# Side-chain replacements in an antibody Fv directed at a Cytophagales HTH domain-containing protein

The starting design is an antibody Fv modelled against a helix-turn-helix (HTH) domain-containing protein from Cytophagales. All structures and binding outcomes described here come from computation, and none has been measured.

Target sequence: MEKYITRLAVVDKMIRRKATGSPKELSQKLQISESTVFRLMRTLKANMGLKIEWSAKHHSYVYTSDSQKFNLDRLILSSEE

Starting design: VH: QVQLVQSGAEVKKPGASVKVSCKASGYTITDYFIHWVRQAPGQGLEWIGEFYASSGNINYNEKFKSKATMTVDTSTNTAYMELSSLRSEDTAVYYCASGTSGLRLFALAYWGQGTLVTVSS VL: DIQMTQSPSSLSASVGDRVTITCSASSSVDSLYWYQQKPGKAPKLLIYDTSNLESGVPSRFSGSGSGTDYTFTISSLQPEDIATYYCQQDYDTTYTFGQGTKVEIK

Structure prediction before any mutation:
């Protein structure tokens, strides 16, 4: 649980810096499986409502909107129902 | 063992430039963000910027954007920071720092020993 | 840029006292880091991601907080804890340190 939340925060920071690389490259940096990377990305997109897309220009996932920010309270609220 | 070893102290006159080195061992410098932090005598820590050589990403503190230039030489596993147009208020200890893989990627877990740059007339 | 304000700027306490340092951010951050700097030495990471103790750091050190308000505690001050302590945030691609808290023994 604590590791997953910390990994979400690390992925957020990498996305903001446009420095994630591919899912494989990100999995190597975080020392986790690619399936865990996809799960982290799904949590950010679906559960936390963040707008994330792949950017070939930056070789990274990037945020496409400034209107919503990473916030762990969204994760808690989304699990209520 | 991760280790960051910096170049020795420098004494410079106003208007000169200085280039500080930070040689990494125990990891490949391109795998992590390398940060530079300064501390003027009796003062707190100021972040200068970060450099991620793998993607070429550089983020400067706006205060230092026209003062500092960060580079990395991958063949020698060494980061550099050049300070231009030195003034007396640039007298400080300059540190390099980095994180490590995994959960501490953005923590400043490893620090160089610091390089004193003294600017005097 | 997010400003970090530490309180107090300095303190004197006796060996065995509980010491508390606070760090306030000008806008919400998602995690905080705490560093110890002894005279003449480079800073040393004590706590990452708000509450995680770095390896080899004594358990008398702890951190907590969320949003804009964060706390660092030394449960029982020791003579070797004389140092300046800094908080640091890394949200929004810029790093900001607090101004530091100098801790001394009475």
């Amino acid at each position: 649980m604590e590791k997953y939340i910390t990994r979400l925060a690390v992925v957020d920071k990498m996305i903001r810096r446009k420095a994630t690389g591919s899912p494989k490259e990100l999995s190597q940096k975080l020392q986790i499986s690619e399936s865990t990377v996809f799960r982290l990305m799904r949590t950010l997109k679906a559960n936390m409502g963040l707008k994330i897309e792949w950017s070939a220009k930056h070789h990274s996932y990037v945020y496409t909107s400034d209107s919503q920010k990473f916030n762990l309270d969204r994760l808690i609220l989304s699990s209520e129902e | 063992q991760v280790q960051l070893v910096q170049s020795g102290a420098e004494v410079k006159k106003p208007g000169a430039s200085v280039k500080v080195s930070c040689k990494a061992s125990g990891y490949t410098i391109t795998d992590y963000f390398i940060h530079w932090v300064r501390q003027a005598p009796g003062q707190g820590l100021e972040w200068i910027g970060e450099f991620y050589a793998s993607s070429g990403n550089i983020n400067y503190n706006e205060k230092f954007k026209s003062k500092a230039t960060m580079t990395v030489d991958t063949s020698t596993n060494t980061a550099y920071m050049e300070l231009s147009s030195l003034r007396s208020e640039d007298t400080a200890v300059y540190y390099c720092a980095s994180g490590t893989s995994g959960l501490r990627l953005f923590a400043l877990a490893y620090w160089g020993q610091g390089t004193l740059v003294t600017v005097s007339s | 840029d997010i400003q970090m304000t530490q309180s107090p700027s300095s303190l004197s306490a006796s060996v065995g006292d509980r010491v508390t340092i606070t760090c306030s951010a000008s806008s919400s951050v998602d995690s905080l880091y705490w560093y110890q700097q002894k005279p003449g030495k480079a800073p040393k990471l004590l706590i990452y991601d708000t509450s995680n103790l770095e390896s080899g750091v004594p358990s008398r050190f702890s951190g907590s907080g969320s949003g804009t308000d964060y706390t660092f505690t030394i449960s029982s001050l020791q003579p070797e804890d004389i140092a300046t302590y800094y908080c640091q945030q890394d949200y929004d691609t810029t790093y900001t340190f607090g101004q530091g808290t100098k801790v001394e023994i009475k």

Numbering is sequential along each chain. Residues marked heavy-chain or light-chain belong to the antibody, and all others to the target.

The Fv sits on a largely helical, basic surface. In CDR-H3, heavy-chain Leu105 and Phe106 cover Val10 and Met14, while heavy-chain Gly102 forms a backbone-to-backbone hydrogen bond with Lys29. Heavy-chain Glu50 forms a salt bridge with Arg17, and light-chain Asp90 another with Lys13. Each variant is built on and compared with the template, the best design so far.

1. The variant with heavy-chain leucine 103 to glutamate (CDR-H3) and light-chain tyrosine 95 to phenylalanine (CDR-L3) is predicted to bind about as strongly as the template, which is retained. The glutamate keeps the leucine's contact with Thr6, reaches Lys3 and forms a salt bridge with Arg7. The cost of shedding water from these charges may offset their attraction. Either light-chain ring only grazes Arg17.

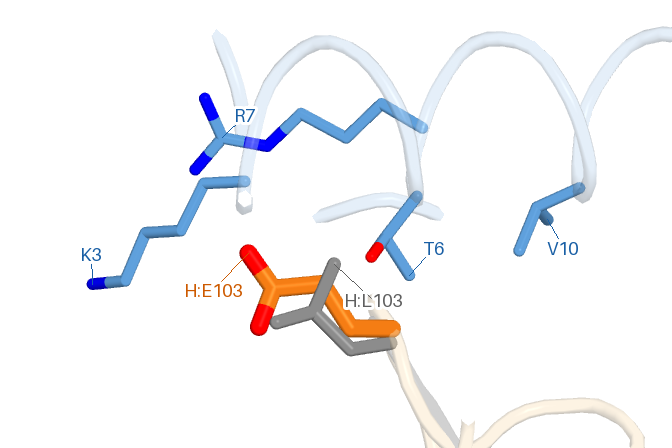
Heavy-chain leucine 103 to glutamate near Lys3, Thr6 and Arg7, with the old side chain gray, the new one orange and target residues blue. These views use one predicted model apiece and draw its polar contacts as dashes; the text goes by what most predictions agree on, which may be fewer bonds.

2. Our model suggests that heavy-chain tyrosine 52 to glutamine (CDR-H2), with heavy-chain leucine 103 to arginine, hinders recognition, and neither is kept. No reliable pose emerges, so explanations are tentative. Glutamine lacks the ring that lay against Ala19 and Lys29, and arginine brings positive charge near Lys3 and Arg7.

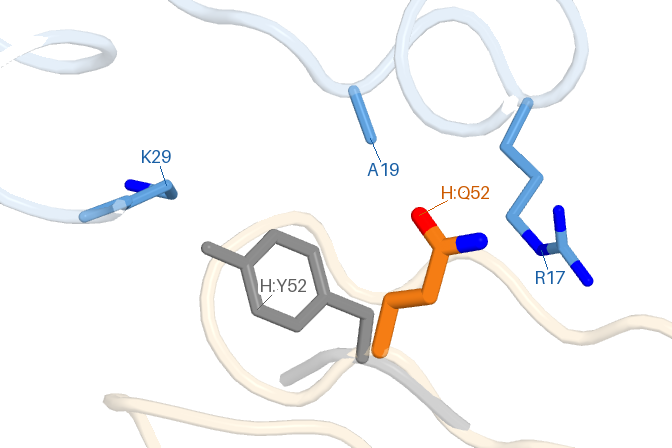
Heavy-chain tyrosine 52 to glutamine, overlaid on the earlier pose with Arg17, Ala19 and Lys29.

3. In comparison to the template, the binder carrying heavy-chain glycine 102 to glutamate and light-chain tyrosine 91 to histidine (CDR-L3) shows a predicted loss of affinity and is set aside. Its placement is uncertain. The tyrosine only brushed the target, whereas the glycine bonded to the Lys29 backbone, a close approach that a side chain might obstruct.

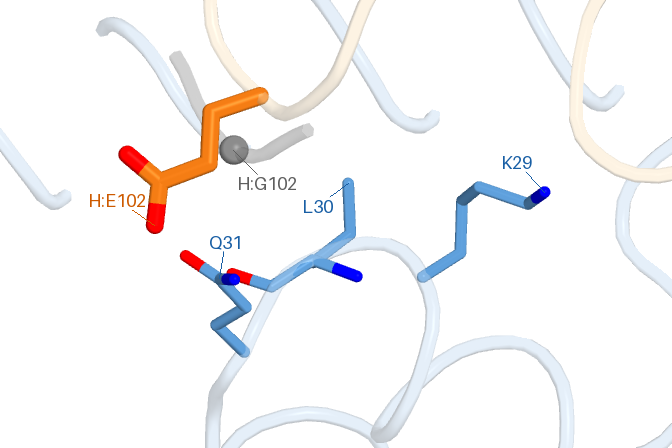
Heavy-chain glycine 102 to glutamate beside Lys29, Leu30 and Gln31.

4. Heavy-chain leucine 105 to proline and phenylalanine 106 to alanine leave the Fv a much weaker predicted binder, and the template stands. The variant has no dependable pose. Both original side chains covered Val10 and Met14, and the ring also met Lys13 and Arg17. The pair probably strips away too much nonpolar surface, and proline may distort the loop.

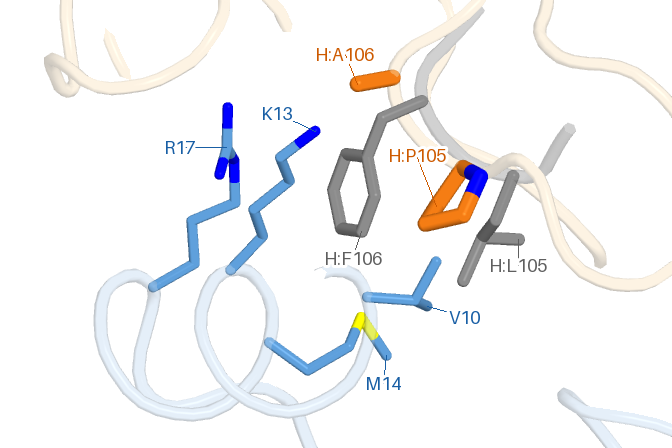
Heavy-chain leucine 105 to proline and phenylalanine 106 to alanine, overlaid on the earlier pose with Val10, Lys13, Met14 and Arg17.

5. It seems from the prediction that the variant with heavy-chain serine 54 to histidine (CDR-H2) and serine 101 to leucine (CDR-H3) binds more strongly, and it becomes the template. The leucine trades the serine's hydrogen bond to Gln31 for packing against both Gln31 and Lys29, whose long aliphatic stem suits a nonpolar neighbor. The histidine just reaches Glu25 from a position that had no stable contact. Heavy-chain Asp31 also gains a salt bridge and a backbone hydrogen bond to Lys29. Either replacement could be responsible for the improvement.

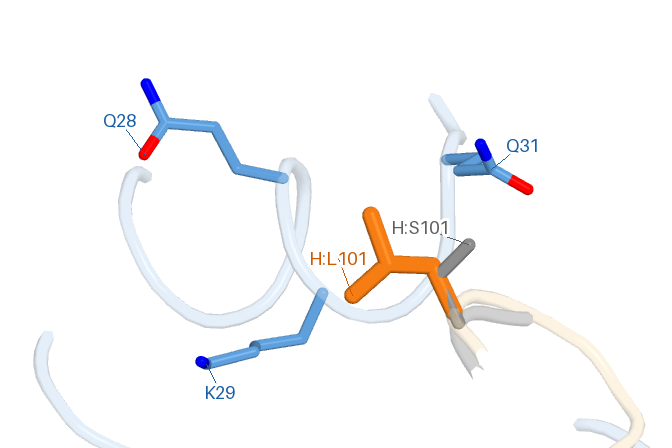
Heavy-chain serine 101 to leucine beside Gln28, Lys29 and Gln31.

6. Our model suggests that heavy-chain aspartate 31 to leucine (CDR-H1), with light-chain tyrosine 95 to phenylalanine, has little effect on recognition, so the template is unchanged. The salt bridge to Lys29 disappears, but the backbone hydrogen bond survives and the phenylalanine now rests against Arg17. That salt bridge thus appears dispensable, although shifts in neighboring contacts may compensate for it.

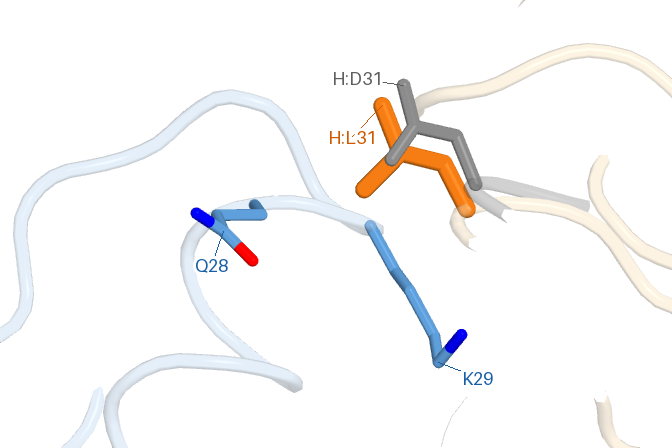
Heavy-chain aspartate 31 to leucine near Gln28 and Lys29, with the old binder overlaid on the new pose.

7. Relative to the template, the binder carrying heavy-chain leucine 101 to glutamine and glycine 102 to methionine shows a large predicted loss of affinity and is dropped. It cannot be placed with confidence. Glutamine puts a polar group where leucine lay against Lys29 and Gln31, and methionine may crowd the adjacent backbone hydrogen bond.

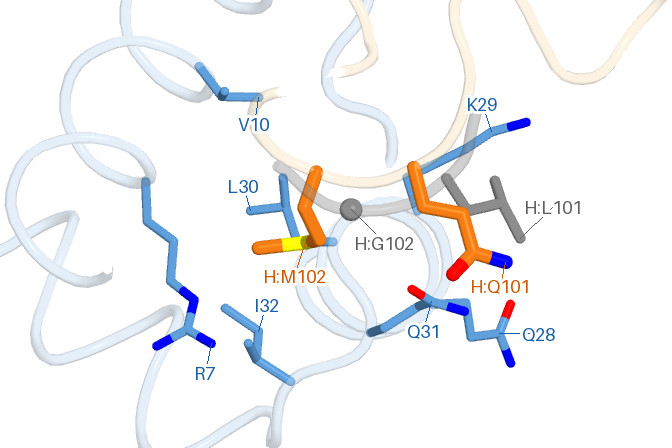
Heavy-chain leucine 101 to glutamine and glycine 102 to methionine, overlaid on the earlier pose near Lys29, Leu30 and Gln31.

8. Heavy-chain glutamate 50 to aspartate (CDR-H2) and leucine 105 to isoleucine make the Fv a weaker predicted binder and are not adopted. The shorter acid keeps its salt bridge with Arg17 but no longer packs against it. Isoleucine holds Met14 but loses Val10, and heavy-chain Phe33 leaves Met14. Looser packing may outweigh a new salt bridge between light-chain Asp30 and Lys13, though the contacts do not settle the cause.

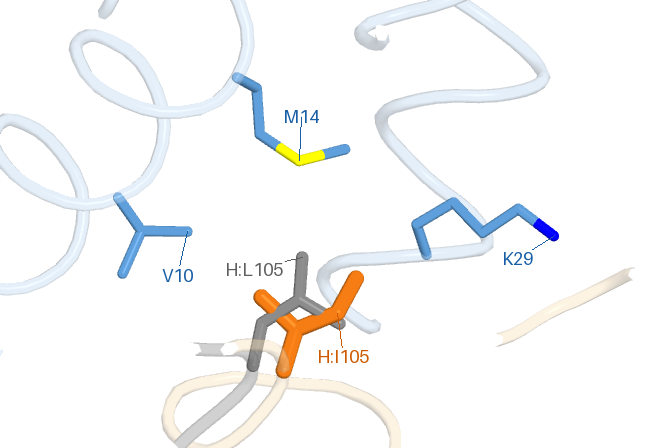
Heavy-chain leucine 105 to isoleucine near Val10, Met14 and Lys29.

9. The variant with heavy-chain phenylalanine 106 to glutamate and light-chain aspartate 49 to glutamate (CDR-L2) is expected to bind far less strongly than the template, which stays. No convincing pose is found. Despite the nearby Lys13 and Arg17, a carboxylate probably fits poorly over nonpolar Val10 and Met14. Lengthening the light-chain acid may also disturb its hydrogen bond to Thr6.

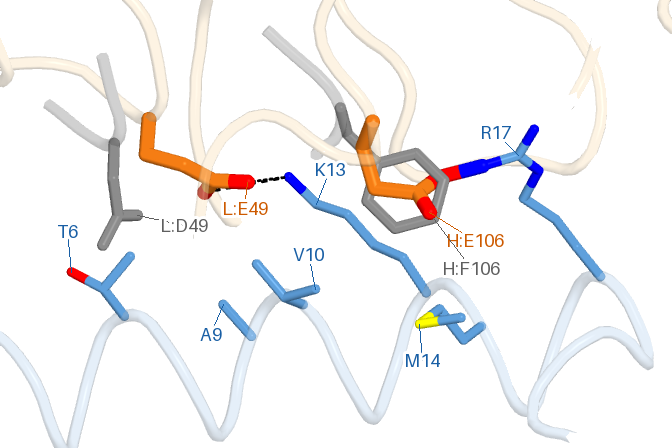
Heavy-chain phenylalanine 106 to glutamate and light-chain aspartate 49 to glutamate, with Thr6, Val10, Lys13, Met14 and Arg17.

10. Our model suggests that heavy-chain leucine 101 to glycine and leucine 103 to phenylalanine greatly hinder recognition, and both are discarded. Glycine scarcely reaches Lys29 and Gln31, and heavy-chain Asp31 loses its bonds to Lys29. The phenylalanine keeps Thr6 and Arg7 but gives up Lys3. A weakened hold around Lys29 is a plausible cause.

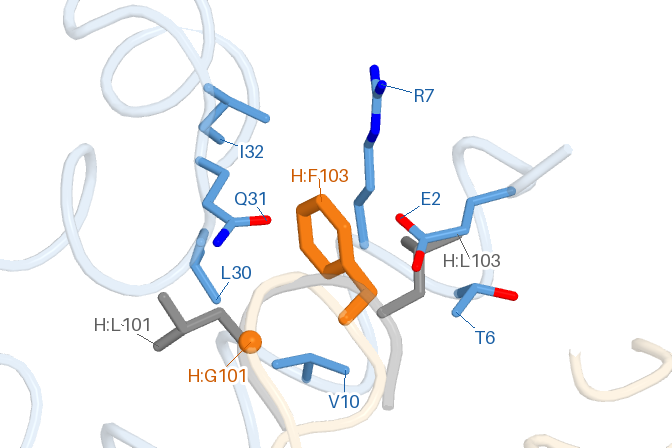
Heavy-chain leucine 101 to glycine and leucine 103 to phenylalanine, with Thr6, Arg7, Leu30 and Gln31.

11. In comparison to the template, the binder carrying heavy-chain serine 55 to asparagine (CDR-H2) and leucine 105 to valine shows a predicted gain in affinity and takes its place. Where serine only grazed Ala19, the longer amide hydrogen-bonds to the backbones of Lys18 and His59 and packs against His59. Valine gives up the leucine's packing on Val10 and Met14, lightly touching Val10 and Lys29. Heavy-chain Phe33 moves from Arg17 to Lys29, and the heavy-chain Asp31 salt bridge is lost. The new backbone bonds may drive the gain, but the smaller valine could also let the Fv settle differently.

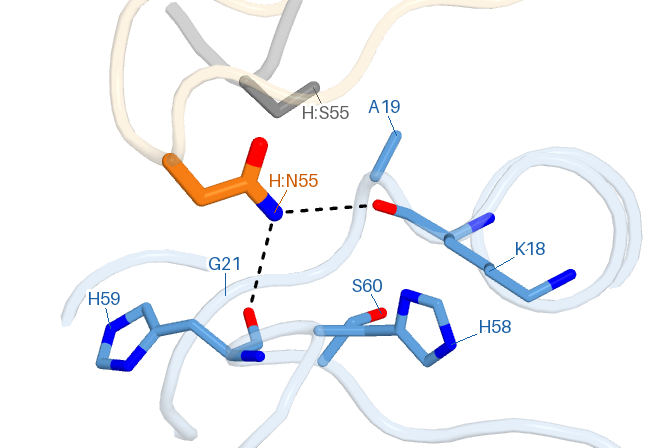
Heavy-chain serine 55 to asparagine near Lys18, Ala19, His58 and His59.

12. Heavy-chain asparagine 57 to aspartate (CDR-H2) and valine 105 to serine leave a much weaker predicted binder, and neither is carried forward. The pose is unresolved. The asparagine bonded to the backbones of Lys18 and His58, and aspartate cannot donate a hydrogen bond from its side chain. Serine, meanwhile, removes nonpolar surface near Val10.

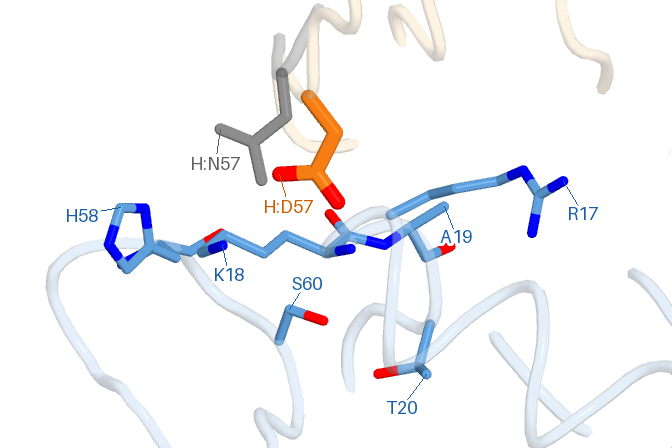
Heavy-chain asparagine 57 to aspartate, overlaid on the earlier pose with Arg17, Lys18 and His58.

13. It seems that the variant with heavy-chain asparagine 59 to aspartate (CDR-H2) and light-chain tyrosine 95 to phenylalanine binds far less strongly in the model, so the template remains. The aspartate loses the asparagine's slight contact with Arg17. In this template the tyrosine packs against and hydrogen-bonds to Arg17, which phenylalanine merely brushes. Variants 1 and 6 tolerated the same light-chain replacement when that bond was absent, so the hydroxyl may matter only in this pose. The aspartate could equally contribute.

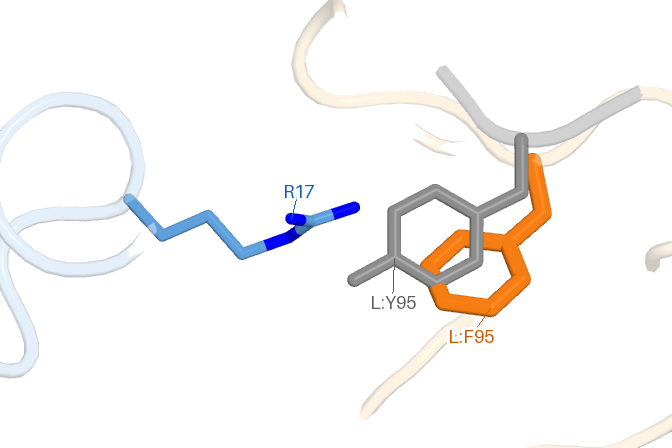
Light-chain tyrosine 95 to phenylalanine beside Arg17.

14. Our model suggests that heavy-chain tyrosine 32 to phenylalanine and phenylalanine 33 to tyrosine (both CDR-H1) strongly hinder recognition, and the pair is rejected. Heavy-chain position 32 loses its faint contact with Lys29. The new tyrosine leaves Met14 and Lys29 to pack against Arg17 and bond to its backbone, while heavy-chain His54 loses a hydrogen bond to the Ala19 backbone. The added hydroxyl may draw the ring away from a better nonpolar seat.

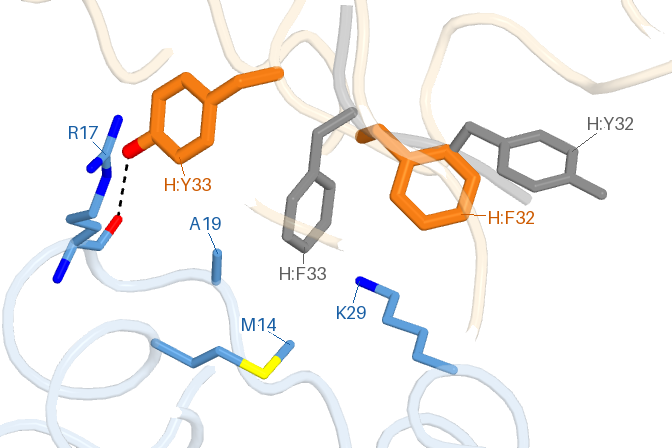
Heavy-chain tyrosine 32 to phenylalanine and phenylalanine 33 to tyrosine, with Met14, Arg17, Ala19 and Lys29.

15. Against the template, the binder carrying heavy-chain asparagine 55 to threonine and leucine 101 to proline shows a large predicted loss of affinity and is not kept. Its position on the target is uncertain. Threonine is probably too short to reproduce the amide's bonds to Lys18 and His59, while proline constrains CDR-H3 and removes the leucine that covered Lys29 and Gln31.

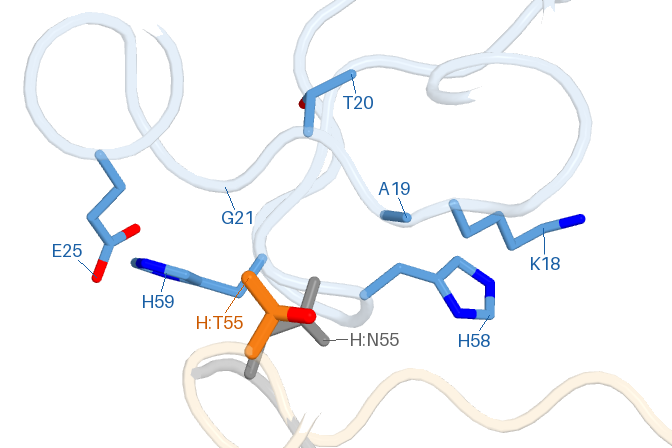
Heavy-chain asparagine 55 to threonine, overlaid on the earlier pose with Lys18, His58 and His59.

16. Heavy-chain threonine 100 to glycine (CDR-H3) and phenylalanine 106 to leucine leave the Fv a stronger predicted binder, and this variant becomes the template. Neither threonine nor glycine makes steady contact with the target. Leucine keeps the ring's packing on Lys13 but relinquishes Met14 and Arg17. Elsewhere, heavy-chain Phe33 gains Ala19 and light-chain Asp49 regains its hydrogen bond to Thr6. The contacts do not clearly explain the gain, though a more flexible, less bulky loop may seat more easily.

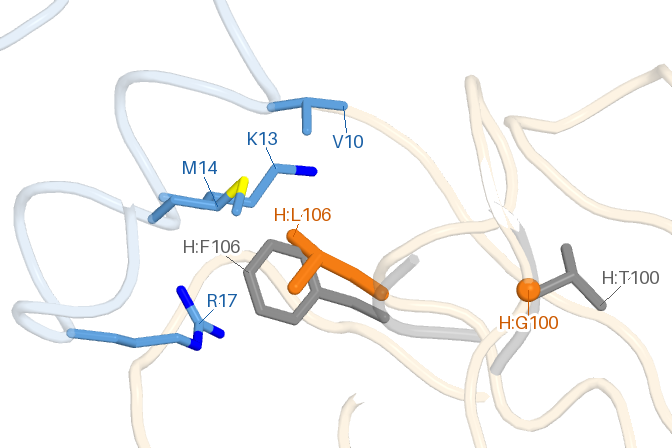
Heavy-chain threonine 100 to glycine and phenylalanine 106 to leucine, with Val10, Lys13, Met14 and Arg17.

Variant 16 is the best design overall, carrying heavy-chain His54, Asn55, Gly100, Leu101, Val105 and Leu106. It is predicted to bind far better than the starting design, with moderate confidence in the modelled interface.

Final design: VH: QVQLVQSGAEVKKPGASVKVSCKASGYTITDYFIHWVRQAPGQGLEWIGEFYAHNGNINYNEKFKSKATMTVDTSTNTAYMELSSLRSEDTAVYYCASGGLGLRVLALAYWGQGTLVTVSS VL: DIQMTQSPSSLSASVGDRVTITCSASSSVDSLYWYQQKPGKAPKLLIYDTSNLESGVPSRFSGSGSGTDYTFTISSLQPEDIATYYCQQDYDTTYTFGQGTKVEIK

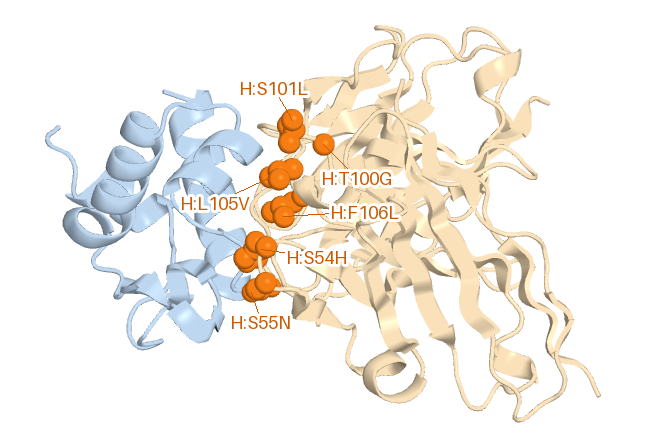
The final complex, with the target pale blue, the binder pale orange and side chains that differ from the start as orange spheres.

The predictions favor a binder that meets this target's basic residues with both paired charges and nonpolar packing. Acids at heavy-chain 50 and light-chain 30 and 90 engage Arg17 and Lys13, and light-chain Tyr95 lies against Arg17. Lys29 is held by heavy-chain Phe33, Leu101 and Val105 and by the backbone of heavy-chain Gly102. Around Ala19, His58 and His59, the favored heavy-chain residues are rings at 52 and 54 and neutral amides at 55 and 57. Heavy-chain 105 and 106 appear to need nonpolar side chains of moderate size, though isoleucine at 105 features in a weaker variant.

The predictions argue against a side chain at heavy-chain 102, a hydroxyl at heavy-chain 33, proline at heavy-chain 101 or 105, and polar or very small replacements for heavy-chain Leu101, Val105 and Leu106. No variant that introduces an acid improves predicted binding, despite the basic surface. Because every replacement is tested alongside another, each of these preferences remains an inference.